Mutating a nanobody against a DUF7716 domain protein

The target is a DUF7716 domain-containing protein from Bacillota: MEKLMVLRDILNNIEQFEWSDDLFLPEDETWSLDTKGAVLPDDIDDMENDSDEIPKFAKEHNLKYVLGIDSVRGIISNISDQKASCTDNDLFEAFLYYYDNDAFLVIE

The starting binder is a nanobody of 115 residues: QLQLVESGGGLVQAGGSMRLSCAASRNIDRTSMGWHRQAPGKQRELVAKISIFGSGSADSVKGRFTISRDNTKNTVYLQMNSLKVEDTAVYYCAAILRGSDYRYWGQGTQVTVSS

This is the structural model for those sequences.
């Protein structure tokens, strides 16, 4: 069932989503751990039209495509390899850094 | 703009193999790429996906289809083995560019599996 979820919960439960799913977050705000977004299947029939390629649920809630779940899993795996007990903020910082920089965050 | 051109489709007997190619008009090294298919009267469905984090395939083709990428040729492949009649479909290559909210599609290539 499609629903809005808090980003904190998405990041902490990333393995429970389908590998082929995509993450969507609000278009018009600065994101935080409390931001509500959605994890939606790669289902072409659910999209508004070919030119938009945006799932109906995402469009209705003003969400934009952020990253595939496979990518978010890889980001989390990367930061977890660098720090044994990642906090919510560690996951969020790694996620945002990758989204903004097209590169993994490196902890010194 | 990114252009995608599929090739390699055709007629094949059940149990046979076929490799599809998807040539991209520019660099796809860090691009999430996928193969989808649409059988007559059916929804278009994801078959396989590849990114810098690895690759995977749908349960319906797991163990039979493998996606791969040759970044020196800007080309993505779909190796299809142990083909079944139900694999008959038009196969489409797709890409989502980083920072984009939409996908680019190729024109599709027909795969027909005969019994």
């Amino acid at each position: 069932m499609e629903k809005l979820m808090v980003l904190r919960d998405i990041l902490n439960n990333i393995e429970q989503f389908e590998w082929s799913d995509d993450l969507f977050l609000p278009e018009d705000e600065t994101w935080s751990l409390d931001t509500k977004g959605a994890v939606l299947p790669d289902d072409i029939d659910d999209m508004e039209n070919d030119s938009d390629e945006i799932p109906k649920f995402a469009k209705e809630h003003n969400l934009k495509y952020v990253l595939g779940i496979d990518s978010v899993r890889g980001i989390i795996s990367n930061i977890s390899d660098q720090k044994a007990s990642c906090t919510d903020n560690d996951l969020f910082e790694a996620f945002l850094y990758y989204y903004d920089n097209d590169a993994f965050l490196v902890i010194e | 703009q990114l252009q995608l051109v599929e090739s390699g489709g055709g007629l094949v007997q059940a149990g046979g193999s076929m490799r599809l190619s998807c040539a991209a008009s520019r660099n796809i090294d860090r691009t999430s790429m996928g193969w989808h298919r649409q059988a007559p009267g059916k929804q278009r469905e994801l078959v396989a996906k590849i990114s810098i984090f690895g690759s995977g395939s749908a349960d319906s083709v797991k163990g039979r289809f493998t996606i791969s990428r040759d970044n020196t040729k800007n080309t993505v492949y779909l190796q299809m083995n142990s083909l079944k009649v139900e694999d008959t479909a038009v196969y489409y290559c797709a890409a989502i560019l980083r920072g984009s909210d939409y996908r680019y599609w190729g024109q599709g290539t027909q795969v027909t599996v005969s019994s």

The site is acidic, with target D22, D42, D52, E53, D70 and D102 lying among the aromatic residues W19, Y65, Y98 and F104. The nanobody meets it with all three CDR loops and part of its framework. Numbering runs sequentially along each chain and follows no antibody scheme.

All structures and binding effects here come from computation, not from measurement. Each mutant is made from, and compared with, the best design so far, called the template.

For F53N, the predicted verdict is an equivalent binder. In CDR2, F53 rests against target S71, G74, Y98 and F104, while asparagine reaches only S71. New contacts elsewhere, such as binder S32 against target Y65, may offset the loss. A tie leaves the template as it is.

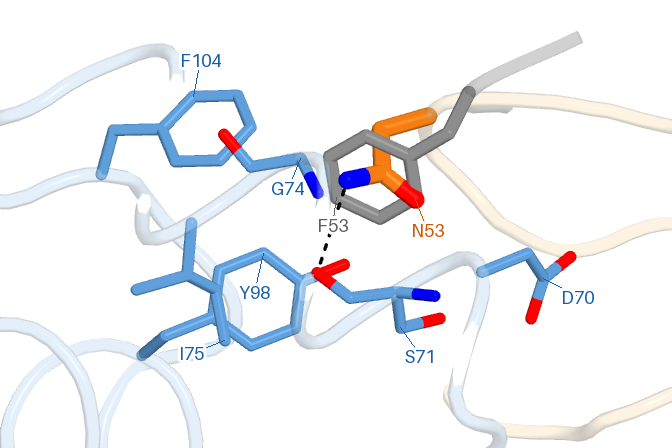
F53N beside target S71, G74, Y98 and F104, with the old side chain gray, the new one orange and target residues blue. Dashes in these pictures mark polar contacts in a single prediction; some don't hold up in repeat predictions, and the text doesn't count them.

Once Y102N is in the sequence, predicted affinity is about the same. This CDR3 tyrosine lies against target E53, whereas asparagine only grazes target D52, E53 and I54. The ring therefore seems to add little here.

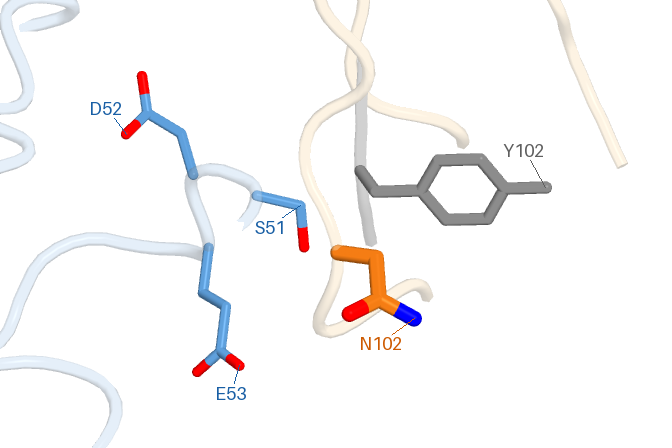
Y102N near target S51, D52 and E53.

For the F53R mutant, the computed strength of binding shrinks. The complex cannot be placed reliably, so its new contacts are unknown. Since neutral asparagine is tolerated here, a long, charged side chain probably fits poorly beside target Y98 and F104.

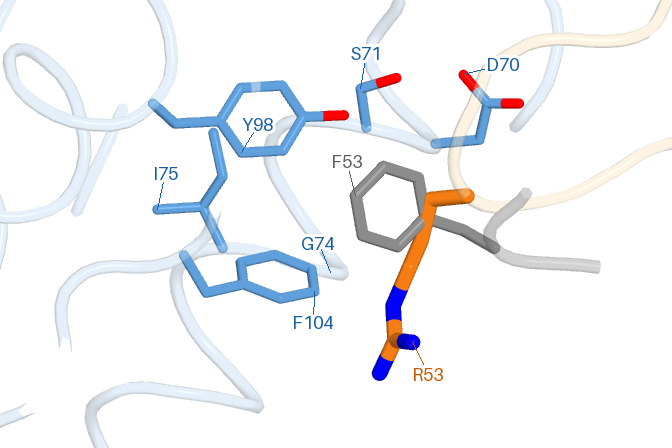
F53R with target S71, G74, Y98 and F104.

Under R98Y, the interface is expected to become weaker. In CDR3, R98 forms a salt bridge with target D102 and a hydrogen bond to the backbone of target Y99. Tyrosine has no charge to pair with the aspartate, a plausible cause, though there is no dependable model of the mutant to check.

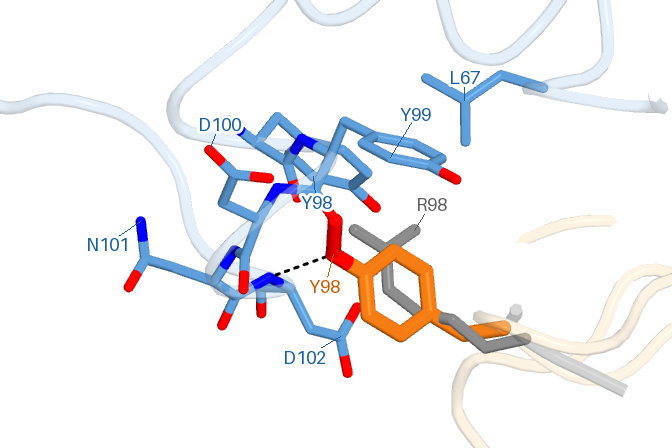
R98Y near target L67, Y99 and D102.

D101E is predicted to give an equivalent binder. The CDR3 aspartate only brushes target I54 and Y65, and glutamate finds no lasting partner. With the charge conserved, little appears to be at stake.

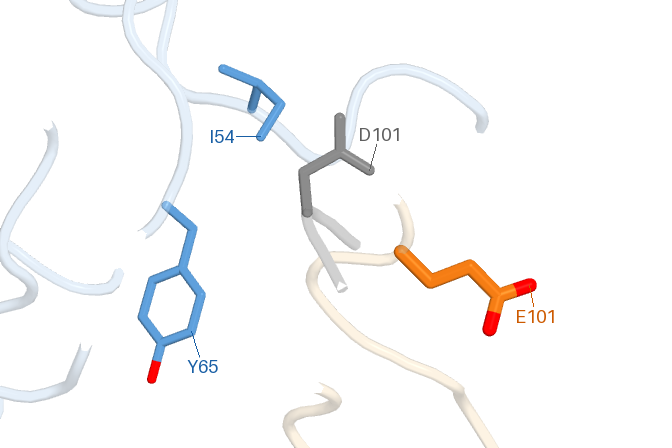
D101E beside target I54 and Y65.

With R30Y+R103T in the sequence, predicted affinity is lower. In the template, R30 of CDR1 pairs with target D102, and R103 of CDR3 with target D22 and D42. Removing positive charges from an acidic site may be the cost, but the mutant's placement is uncertain and neither mutation can be blamed alone.

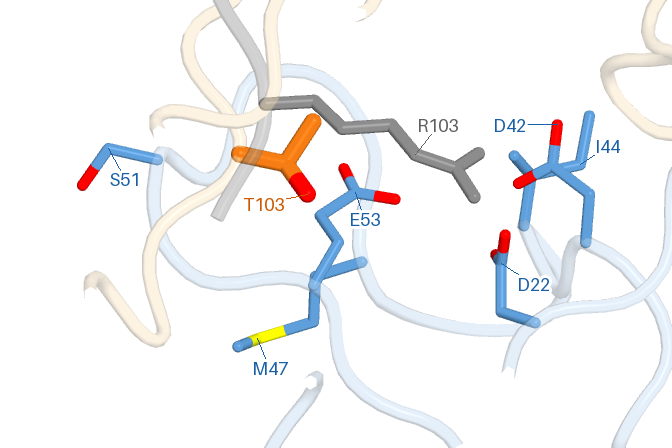
R103T near target D22, D42, I44 and E53.

For F53V+R103I, the computed strength of binding persists. Valine keeps contact with target S71, Y98 and F104. Isoleucine gives up the arginine's salt bridges but lies along target D52, E53 and I54, with a backbone hydrogen bond to D52. Packing may thus substitute for charge at binder position 103. Neither mutation is kept.

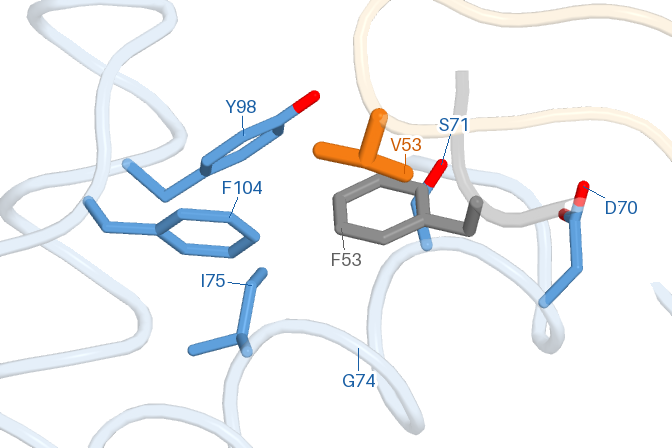
F53V beside target S71, Y98 and F104.

Under I52A, the modelled interface becomes stronger, and this mutant is the new template. Both residues at this CDR2 position only skim target Y98, so direct contact does not explain the gain. Elsewhere, binder K49 and S100 gain hydrogen bonds to the backbones of target S20 and Y65, respectively, and some salt bridges shift. The smaller side chain may let the binder settle differently.

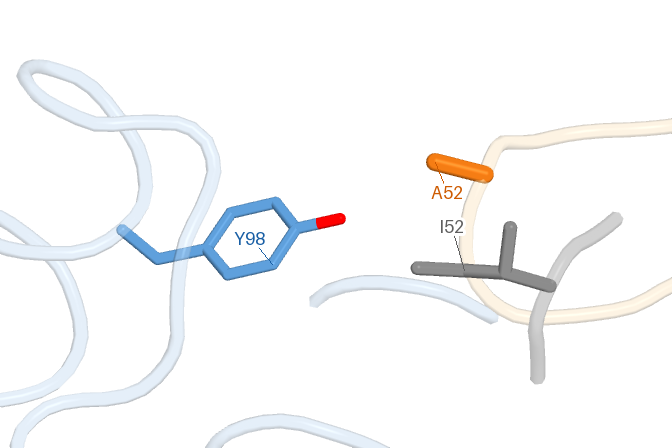
I52A next to target Y98.

For S57Y, the predicted verdict is an equivalent binder, and the template stays. Serine and tyrosine alike make only glancing contact with target W19, so the added ring apparently finds little surface to cover.

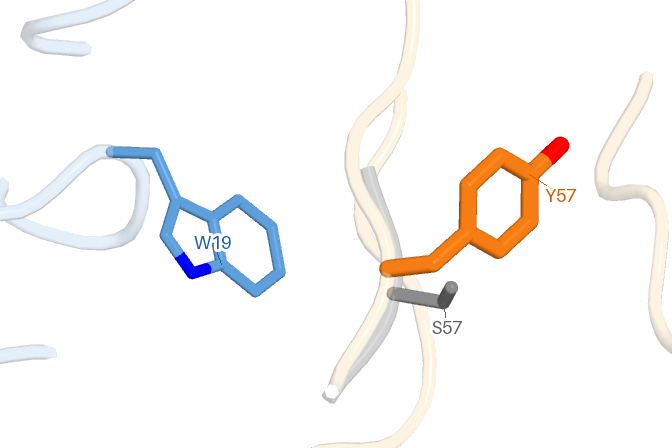
S57Y next to target W19.

Once R103Y is in the sequence, predicted affinity is higher, and the mutation joins I52A in the template. Tyrosine loses the salt bridge to target D42, keeps the backbone hydrogen bond to D52, and spreads across D52, E53 and I54. Binder D101 also gains a backbone bond with target I54. A closer fit to this target loop probably helps. Isoleucine reaches the same residues in F53V+R103I without a gain, so the ring or the surrounding sequence may matter too.

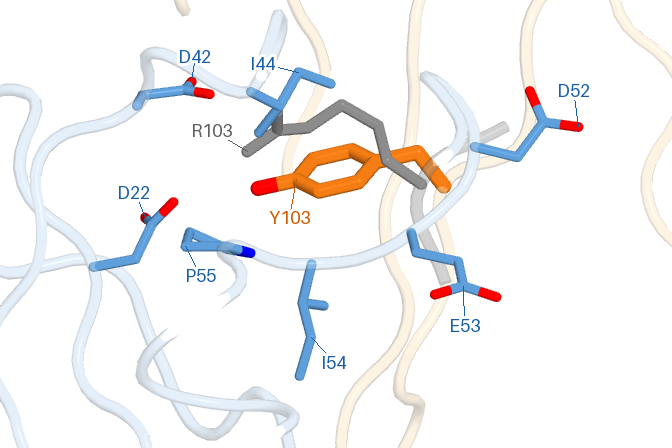
R103Y among target D22, D42, D52, E53 and I54.

For F53L+G54V, the computed strength of binding grows greatly, and both mutations enter the template. Binder G54 hardly reaches target D70, but valine covers target S71, G74, Y98 and F104, the patch F53 held before. Leucine lies against target Y98, A103 and F104, and both new residues hydrogen-bond to Y98 through their backbones. The pair seems to cover this largely nonpolar surface better than one ring does, although the credit cannot be divided.

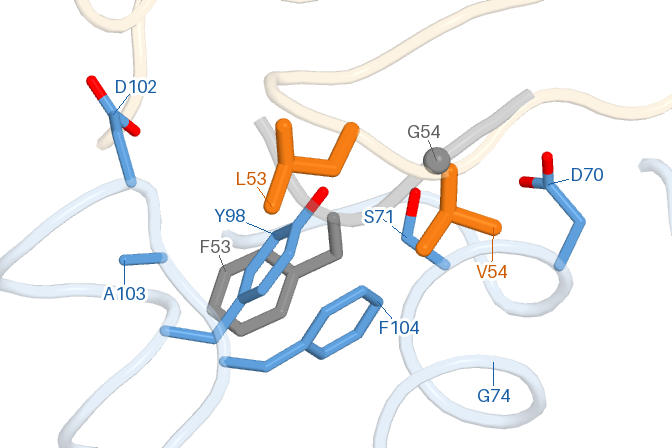
F53L+G54V near target S71, G74, Y98, A103 and F104, with the old binder laid onto the new pose.

Under S100R, the interface is predicted to become much weaker. This CDR3 position keeps its backbone hydrogen bond with target Y65, so the local contacts offer no explanation. Binder K49, however, loses its bonds to the backbone of target W19, S20 and D21, which suggests a shift in how the binder sits.

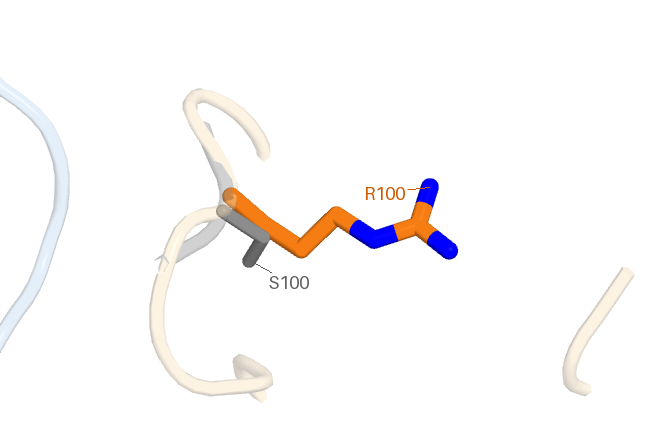
S100R, with no target residue close enough to be drawn.

For G99Y, the predicted verdict is a severely impaired binder. The tyrosine retains the glycine's backbone bond with target Y65, adds packing against target E27, W31 and K64, and hydrogen-bonds to the target's own Y99. Yet binder K49 loses its bonds to the backbone of target S20 and D21, and binder R98 leaves target L67. The new contacts seem to come at the expense of better ones.

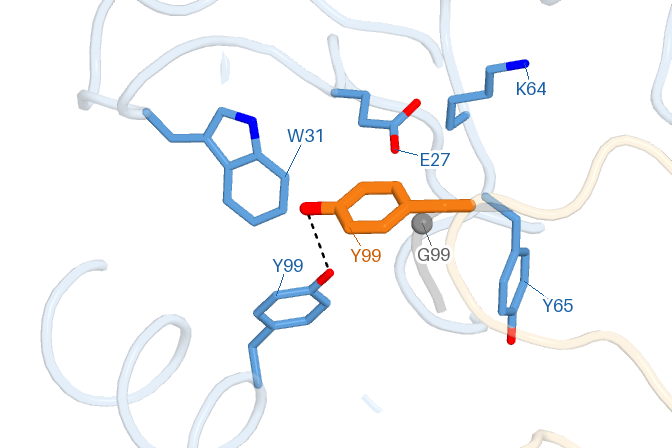
G99Y among target E27, W31, K64, Y65 and Y99.

With the reversion A52I in the sequence, predicted affinity is lower. In the current template, A52 nestles against target Y98 and D102, and its backbone hydrogen-bonds to Y98. Isoleucine keeps only the D102 contact, and binder K49 loses bonds to the backbone of target W19 and S20. The extra bulk probably holds CDR2 away from the target.

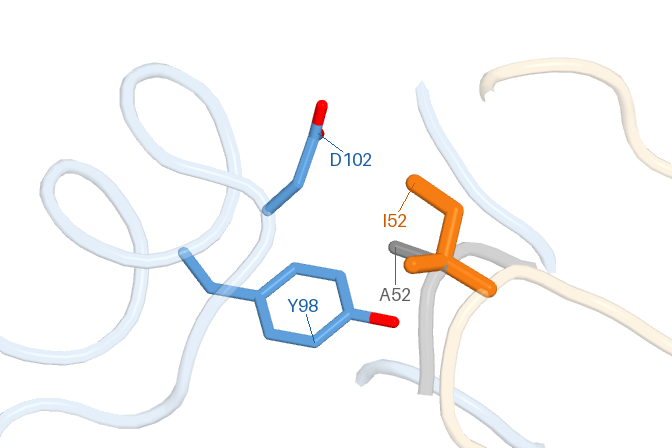
A52I beside target Y98 and D102.

For A52I+A58H, the computed strength of binding shrinks sharply. Isoleucine again parts from target Y98, and binder S51 and L53 now lose their hydrogen bonds to it as well. The drop exceeds that of A52I alone, suggesting that histidine adds a cost. Its own contacts do not show why, since it merely grazes target W19, as alanine does.

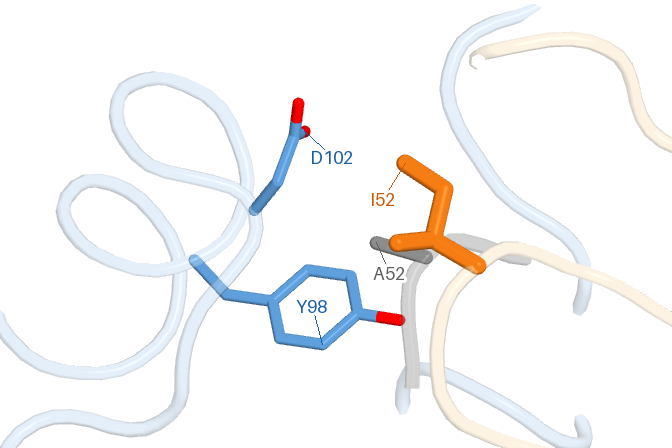
A52I, from the A52I+A58H mutant, beside target Y98 and D102.

Under V54Y+S57Y, the modelled interface becomes weaker. Binder Y54 contacts target D70, S71 and G74 but gives up the valine's hold on Y98 and F104, while binder Y57 stays at the fringe of target W19. Because S57Y is neutral on an earlier template, V54Y is the likelier cause, perhaps because its ring is too large for the valine's place.

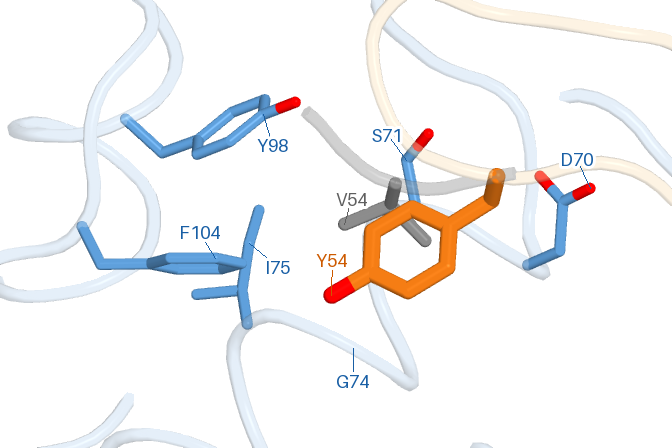
V54Y near target D70, S71, G74, Y98 and F104.

The reversion Y103R is predicted to give a greatly impaired binder. In this template, Y103 hydrogen-bonds to target D22 besides lying along D52, E53 and I54. Arginine forms salt bridges with target D22 and D42 but holds only E53 of that loop, and binder V54 loses target F104. Even among acids, a ring with a hydroxyl appears to serve better here than a positive charge.

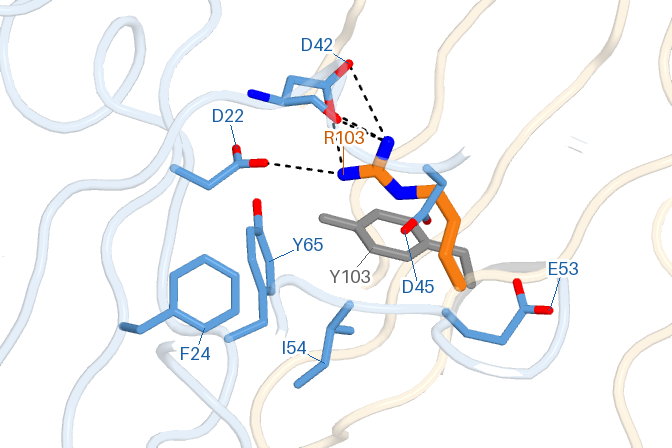
Y103R among target D22, D42, E53 and I54.

Once K49E+S51T is in the sequence, predicted affinity is far lower, and no trustworthy arrangement of the complex emerges. In the template, K49 pairs with target D22 and D70 and bonds to the backbone of W19, S20 and D21, while binder S51 hydrogen-bonds to target S71 and Y98. Glutamate would probably be repelled by those aspartates, but its effect is not separated from that of S51T.

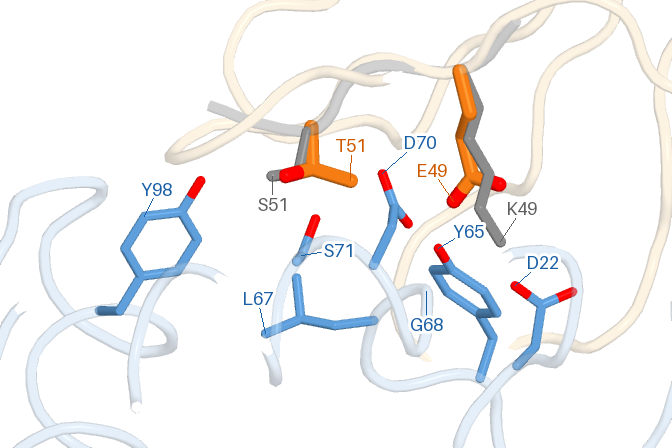
K49E+S51T near target D22, D70, S71 and Y98, with the mutant laid onto the earlier design's pose.

The best design overall carries I52A+F53L+G54V+R103Y and is predicted to bind far better than the starting nanobody, with a confidently modelled interface. Its sequence is: QLQLVESGGGLVQAGGSMRLSCAASRNIDRTSMGWHRQAPGKQRELVAKISALVSGSADSVKGRFTISRDNTKNTVYLQMNSLKVEDTAVYYCAAILRGSDYYYWGQGTQVTVSS

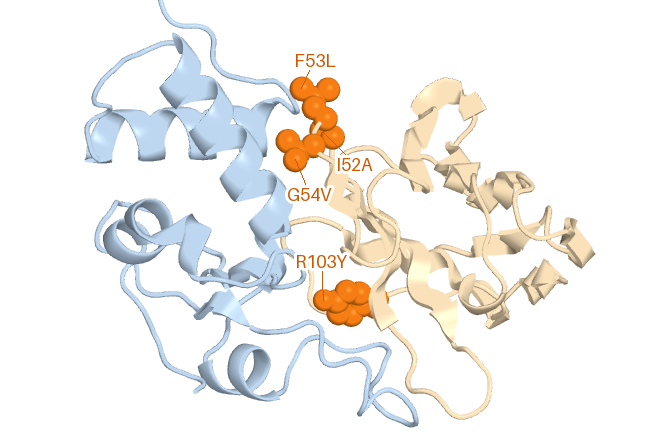
The whole final complex, with the target pale blue, the binder pale orange and side chains that differ from the start as orange spheres.

Against this target, the predictions favor a CDR2 that fits closely around target Y98 and F104, with a small alanine at binder position 52 and aliphatic leucine and valine at 53 and 54. At binder position 103 they favor tyrosine, which lies along the target loop from D52 to I54 and hydrogen-bonds to D22. Positive charge seems best kept at binder K49, facing target D22 and D70, and at binder R98, facing target D102.

The predictions also favor leaving binder G99 and S100 small, with their backbones bonded to target Y65. They disfavor added bulk at binder positions 52, 99 and 100, arginine at 53 or 103, and probably a large ring at 54 or an acid at 49. Although the site is acidic, a close fit appears to count for more than added positive charge.